# Redesigning a minibinder for a KEOPS Pcc1-like subunit

A surface made of a strand edge and neighboring helices poses two chemical problems at once. The strand offers backbone groups that need well-aligned hydrogen-bond partners, while the helices mix oily side chains with charged ones. The target here was such a protein, the Pcc1-like subunit of the KEOPS complex from Methanobacteriaceae.

Target sequence: MTLRGVDMEFQIEFQDVKQAEIVLKALEPEVDSSPSERSRVELNLTGRVLDVNITASDATSLRASVNSYLRWIMLSLDVLNVNKSM

Starting 93-residue minibinder: SIFYIAIRIRFRNDNDSVEAKKKLKKPPLSPEELKKRIRKLYRAAMLIINAADGDEEVDDEELKELEEEFDAAFDENTEESKKFKKRVFKLIQ

In silico complex, binder last:
């Protein structure tokens, strides 16, 4: 079976709306600057749940996009966690 | 071969089981718990993509390498990572 026109959707719930908004805004430039016609990412925020919908034309493009966006979200959490007053 | 496949896959950090919701109070995950859940989502996604892609199979060793690359993103000071972290920091201000 060869993958074509594949969708993957991730729903990630953050601690609060502010963190979710920060992550959304941090990712928007990456979505806007995406060079590939082989993959497309849509971001939607409902409350504190970020919905990341990745559409790709093949498995290689899908793996790359999943890797990139989940890594960006993990990096966001590192920064949010470091700036938290303990 | 199949020329069109629409696969819709949903990943959630804690909403897949009614029993899990009832037994756990629904506080938001701590940042560390959320990071662990996202890593599990990453692994699940890679396994699903590999299972659905019949043309090229990623074996267990290659999957471990992908996971190591994913984890390494947090420990490296690439210019791209530094730029993204600065963007997040600025948004916090």
């Amino acid at each position: 079976m060869t993958l074509r026109g594949v969708d993957m959707e991730f729903q990630i719930e953050f601690q609060d709306v502010k963190q979710a908004e920060i992550v959304l805004k941090a990712l928007e430039p990456e979505v806007d600057s995406s060079p590939s016609e082989r993959s497309r990412v849509e971001l939607n925020l409902t409350g504190r749940v970020l919905d990341v919908n990745i559409t790709a034309s093949d498995a290689t493009s899908l793996r790359a996009s999943v890797n990139s966006y989940l890594r960006w979200i993990m990096l966001s959490l590192d920064v949010l966690n470091v700036n938290k007053s303990m | 071969s199949i020329f069109y496949i629409a696969i819709r896959i949903r990943f959630r950090n804690d909403n897949d089981s009614v029993e899990a919701k009832k037994k756990l109070k629904k506080p938001p995950l701590s940042p560390e718990e959320l990071k662990k859940r996202i890593r599990k989502l990453y692994r699940a996604a890679m396994l699903i993509i590999n299972a659905a892609d019949g043309d090229e199979e990623v074996d267990d060793e290659e999957l471990k390498e992908l996971e190591e690359e994913f984890d390494a993103a947090f420990d490296e000071n690439t210019e791209e990572s530094k730029k993204f972290k600065k963007r997040v920091f600025k948004l916090i201000q």

All structures were computer models, and every effect on binding was predicted from those modelled interfaces rather than measured. Each variant was built on the best design so far, the baseline, and compared with it. Changes always refer to binder residues, and target residues are labelled as such.

## F11L and Y42L

Together, F11L and Y42L were predicted to be severely damaging. In the loop after the binder's first strand, F11 had lain against target M8 and F10 and made backbone hydrogen bonds to target E9 and Q11; leucine reached only target V6. In helix 2, L42 still met target L70 but could not replace tyrosine's hydrogen bond to target N67. The binder adopted a different pose, so neither change could be blamed alone.

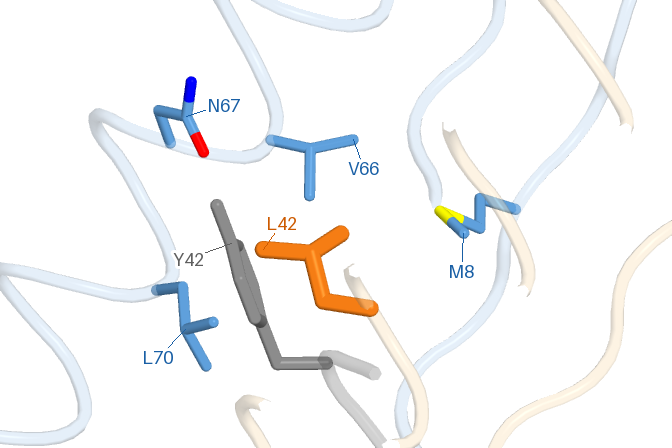
Y42L near target M8, V66, N67 and L70, with the old side chain gray, the new one orange and target residues blue. Each close-up shows one of several predicted models, with close polar atoms joined by dashes; the text goes by what most predictions agree on, which may be fewer bonds.

## Y42F, D53E and F70I

Predicted affinity decreased with Y42F, D53E and F70I. In helix 2, F42 kept its packing but lacked the hydroxyl for target N67, and E53 lost aspartate's salt bridge to target R63. In helix 3, F70 had covered target L70, R71 and M74, whereas isoleucine found no steady partner. The pose shifted and strand hydrogen bonds were lost too.

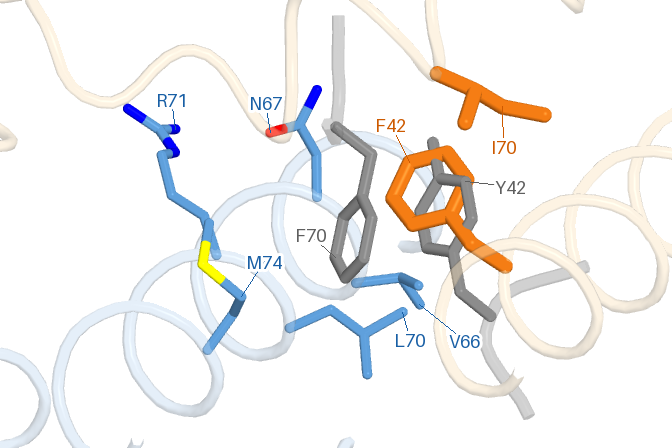
Y42F and F70I beside target V66, N67, L70, R71 and M74.

## F3Y, R10H and I49K

The variant carrying F3Y, R10H and I49K was expected to be a weaker binder. I49 in helix 2 had nestled among target M8, A59, L62 and R63. Lysine, whose charge probably suited that largely oily patch poorly, met target L3 and V6 instead. In the shifted pose, loop residues Y3 and H10 gained backbone bonds to target E13 and D7, but the original strand pairing was disrupted.

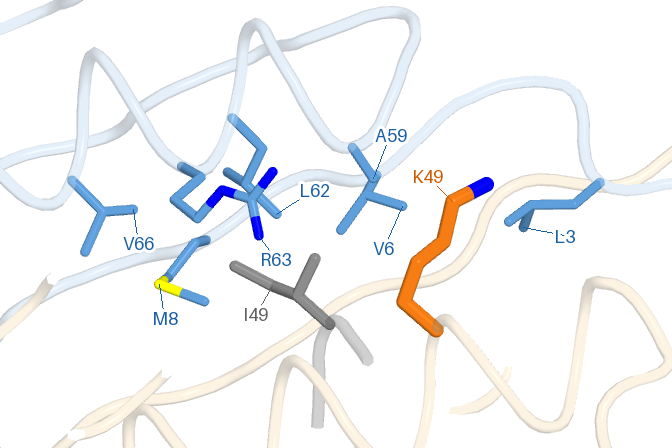
I49K with target L3, V6, M8, A59, L62 and R63.

## I5M, I9M and F74T

Predicted affinity increased with I5M, I9M and F74T, and this variant became the baseline. Strand position 5 traded target M1 and R4 for I12, while position 9 kept target M8, added V6 and lost its backbone bond to E9. In helix 3, the smaller T74 touched target R71 and M74 rather than M74 and L75. Flexible methionines may have let the strand settle differently, but the contacts did not clearly explain the gain.

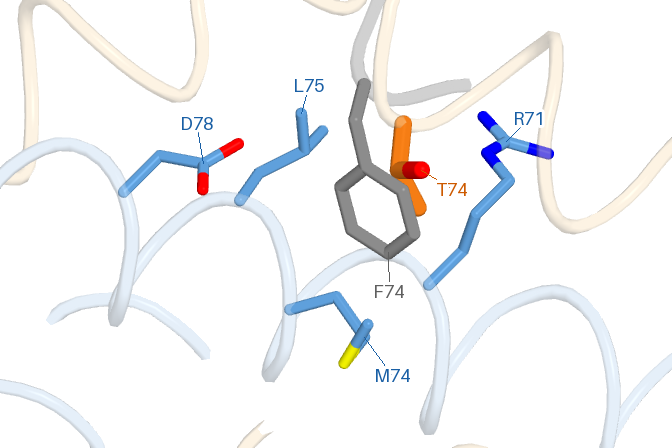
F74T beside target R71, M74, L75 and D78.

## R12K and L41I

R12K with L41I was predicted to be tolerated, without displacing the baseline. Loop residue R12 had made a backbone bond to target G5 and a salt bridge to D7; lysine merely grazed target R4. In helix 2, I41 kept target F10 and exchanged I12 for L70. The salt bridge therefore seemed dispensable.

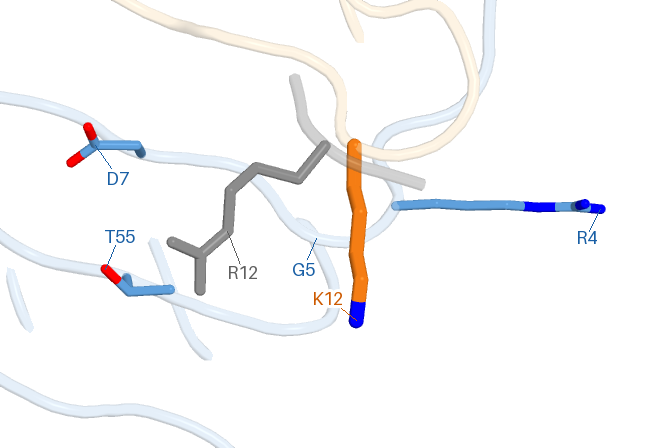
R12K near target R4, G5, D7 and T55.

## R10K and P31N

R10K and P31N left predicted affinity about the same, and neither was kept. Loop position 10 exchanged a backbone bond to target D7 for contact with Q11. In helix 2, proline had touched target N81, whereas the asparagine amide hydrogen-bonded to target Q19 and N81. Such bonds may have done little more than replace bonds to water.

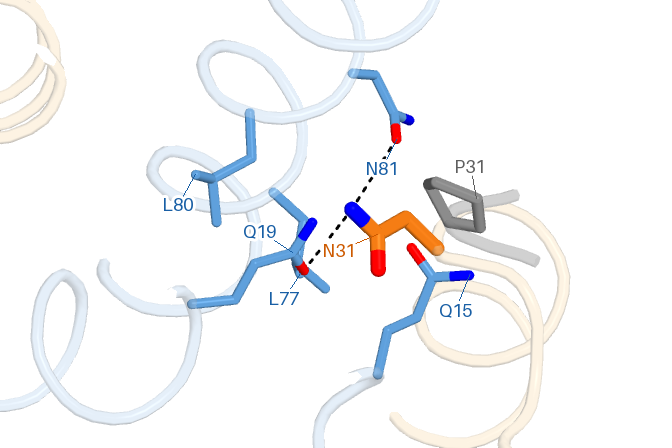
P31N among target Q15, Q19, L77, L80 and N81.

## S17K, A45I and E56K

The combination of S17K, A45I and E56K was predicted to be neutral, so the baseline stayed. In helix 2, I45 added target V66 to alanine's contacts with M8 and F10. Loop position 17 remained away from the target, while loop residue K56 brought a positive charge near target R63. Extra packing may have been offset by that repulsion or by the loss of Y42's hydrogen bond.

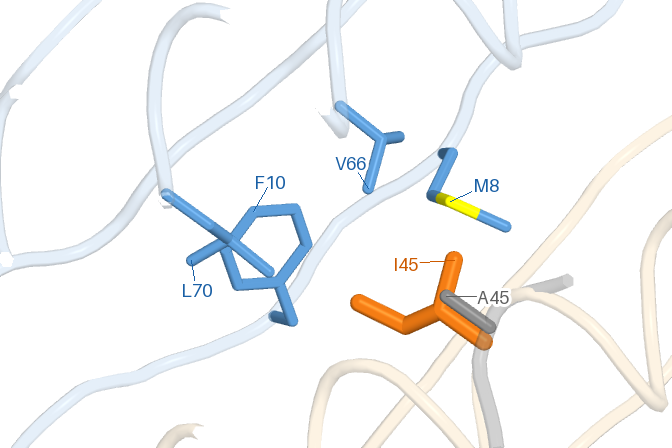
A45I against target M8, F10, V66 and L70.

## L66F, F70V and A73G

L66F, F70V and A73G, all in helix 3, were predicted to destabilize the complex. F66 newly reached target L70, but V70 retained only target M74, and G73 lost alanine's contact with target R71. The new ring apparently did not compensate, and glycine may also have loosened the helix.

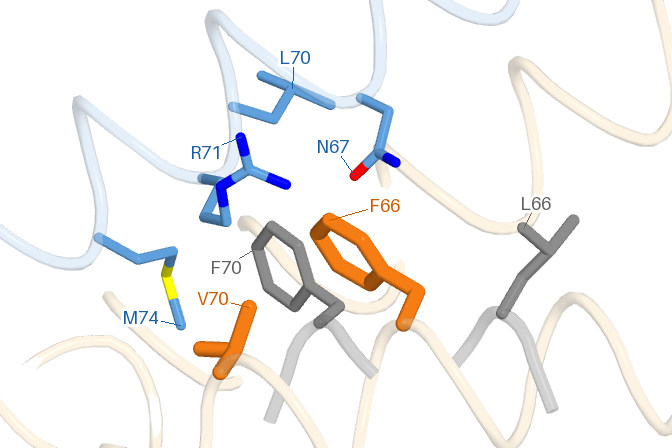
F70V and L66F near target N67, L70, R71 and M74, with the old binder laid onto the new pose.

## F3D, I7V and L41F

A weaker binder was expected from F3D, I7V and L41F. Loop residue D3 lost phenylalanine's contact with target E13, a fellow acid. On the strand, I7 had rested on target M8 and F10, but valine only brushed E9. F41 spanned target M8, F10 and L70, while binder A45 and I48 lost strand contacts, suggesting that the ring crowded its neighbors.

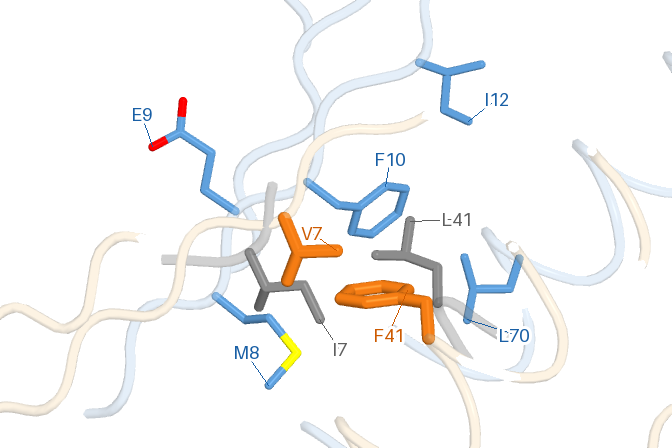
L41F and I7V with target M8, E9, F10, I12 and L70.

## R10I and S81N

R10I and S81N were predicted to be advantageous and were carried into a new baseline. In helix 4, N81 rested against target L75, which serine had scarcely reached. Loop residue I10 lost arginine's backbone bond to target D7 and only skimmed E9 and Q11. Elsewhere, binder E32 gained a hydrogen bond to target N81, and binder L34 met target I12. The benefit may thus have been partly indirect, and neither change was tested alone.

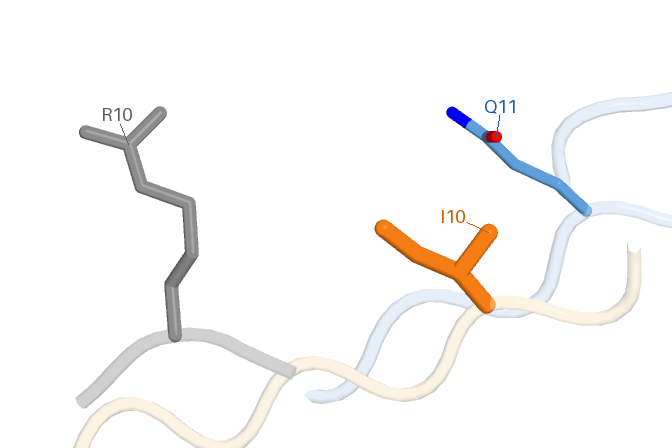
R10I near target Q11, with the old binder laid onto the new pose.

## R8H, L29F and F70Y

With R8H, L29F and F70Y, predicted affinity decreased. On the strand, H8 replaced arginine's salt bridge to target E9 with a backbone bond. Loop residue F29 hydrogen-bonded through its backbone to target Q15, but neighboring P28 lost target Q15 and R48. Y70 preserved phenylalanine's packing and added a bond to the backbone of target L70. The lost charge pair or rearranged loop may have outweighed these additions.

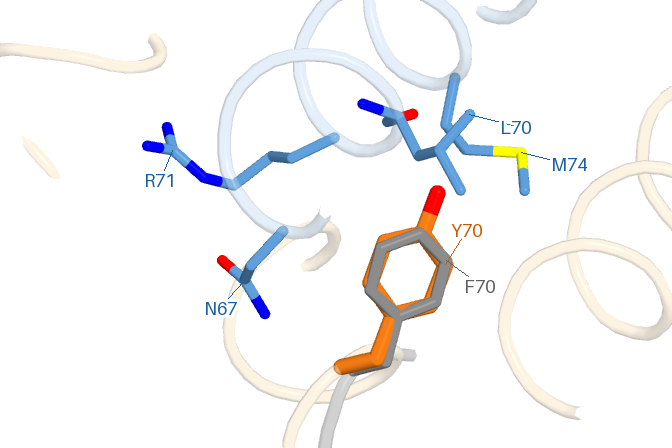
F70Y against target N67, L70, R71 and M74.

## I7V and R12P

I7V with R12P was predicted to be tolerated but was not adopted. V7 retained isoleucine's backbone bonds to target D7 and E9 and its contact with M8, consistent with both β-branched residues suiting a strand. R12 had hardly touched target Q11 in this baseline, so proline's lack of contact probably cost little.

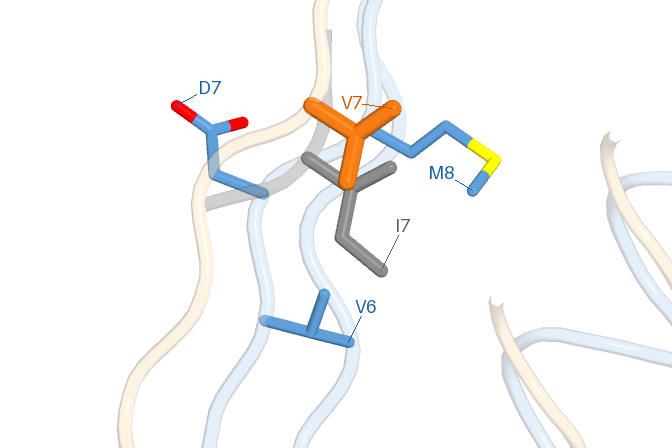
I7V beside target V6, D7 and M8.

## M5A, A45G and R87E

M5A, A45G and R87E were predicted to destabilize the complex greatly, and no reliable pose emerged. In the baseline, M5 touched target L3 and paired with D7, while A45 sat on target M8 and F10. R87 in helix 4 bonded to the backbone of target A26 and formed a salt bridge with E30. Reversing that charge plausibly caused repulsion, although the two truncations could also have contributed.

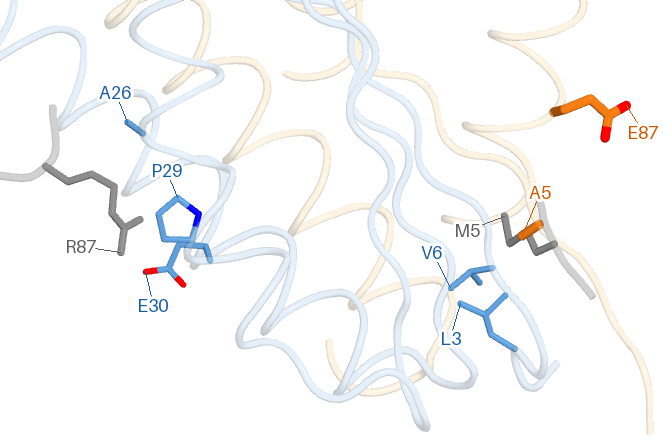
M5A and R87E with target L3, V6, A26, P29 and E30.

## F3H and I38Y

The F3H and I38Y variant was expected to be a much weaker binder. I38 in helix 2 had fitted against target L70 and M74; tyrosine met target I73, M74 and L77 instead. Position 3 moved from target M1 to E13 and Q15. The pose shifted, possibly because the ring was too bulky for isoleucine's place.

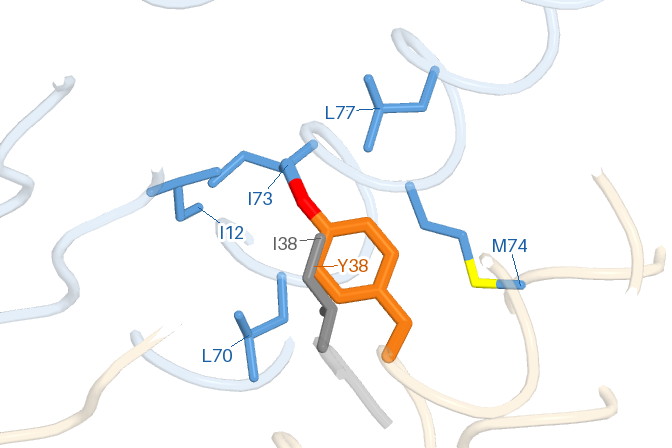
I38Y among target I12, L70, I73, M74 and L77.

## A52V and N81Y

A52V and N81Y were predicted to be damaging. V52 in helix 2 touched target L3 just as alanine had, and Y81 kept target L75 while adding a hydrogen bond to R71. Binder E32 lost its bond to target N81, but the contacts offered no convincing explanation.

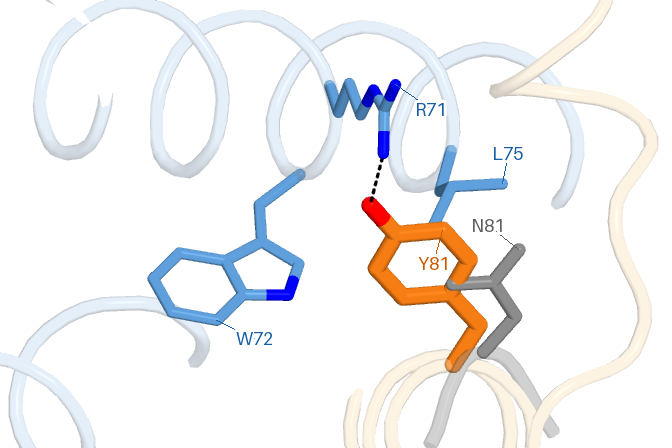
N81Y beside target R71, W72 and L75.

## Y4F and F11N

Predicted affinity was essentially unchanged by the loop changes Y4F and F11N, and the baseline was retained. Position 4 moved from target G5 to Q11. N11 lost phenylalanine's backbone bond to target Q11 and its contact with I12, suggesting that this ring was not essential here.

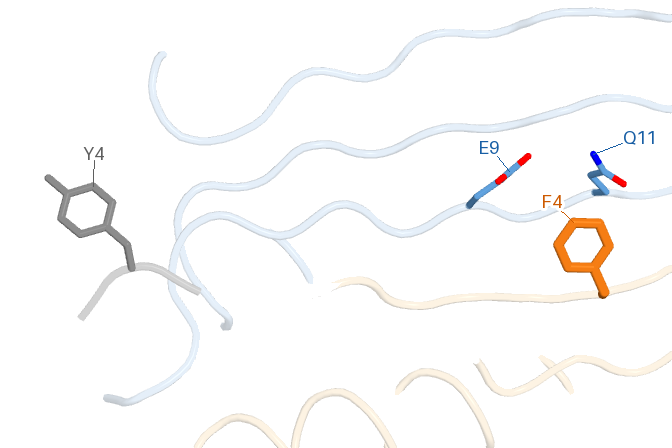
Y4F near target E9 and Q11, with the old binder laid onto the new pose.

## F70E and F84N

Predicted affinity decreased sharply with F70E and F84N, and the binder could not be placed reliably. F70 had covered target L70, R71 and M74, and F84 in helix 4 had lain among target A26, L27, W72 and L75. Polar replacements probably left both hydrophobic patches poorly covered.

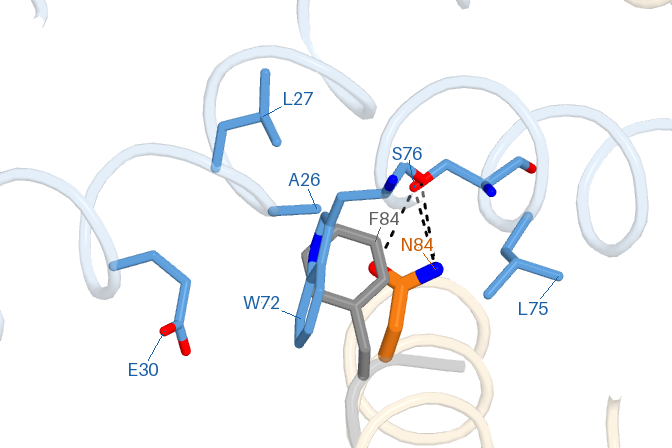
F84N with target A26, L27, E30, W72, L75 and S76.

## What the predictions favored

The best design carried I5M, I9M, R10I, F74T and S81N. It had a confidently modelled interface and was expected to be a stronger binder than the start.

Final sequence: SIFYMAIRMIFRNDNDSVEAKKKLKKPPLSPEELKKRIRKLYRAAMLIINAADGDEEVDDEELKELEEEFDAATDENTEENKKFKKRVFKLIQ

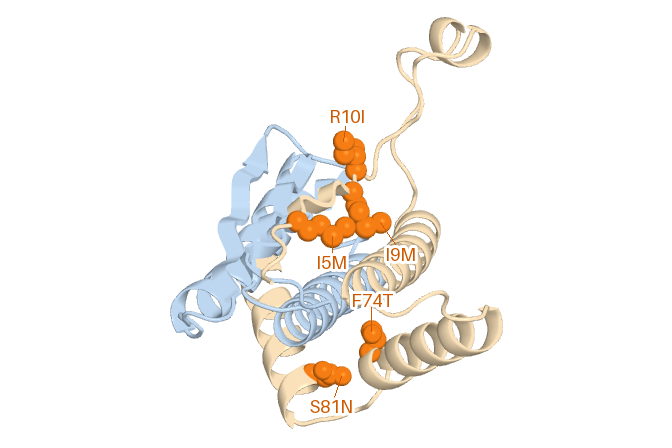
The final complex, with the target pale blue, the binder pale orange and side chains differing from the start as orange spheres.

The predictions favored a binder strand, here M5, I7 and M9, paired with the backbone of target D7 and E9. Beside it, they favored aliphatic side chains at binder positions 38, 41, 45 and 49, covering target M8, F10, L62, L70 and M74. Phenylalanines at binder positions 70 and 84 covered the target helices. The preferred designs also kept Y42 hydrogen-bonded to target N67 and paired binder R8, D53 and R87 with target E9, R63 and E30, respectively.

Because changes always came in groups, these preferences remained inferences. The models argued against polar or charged residues on the oily patches, smaller side chains at binder position 70, rings at 38 or 41, and an acid facing target E30. Binder loop position 12 was permissive, and extra hydrogen bonds did not by themselves ensure higher predicted affinity.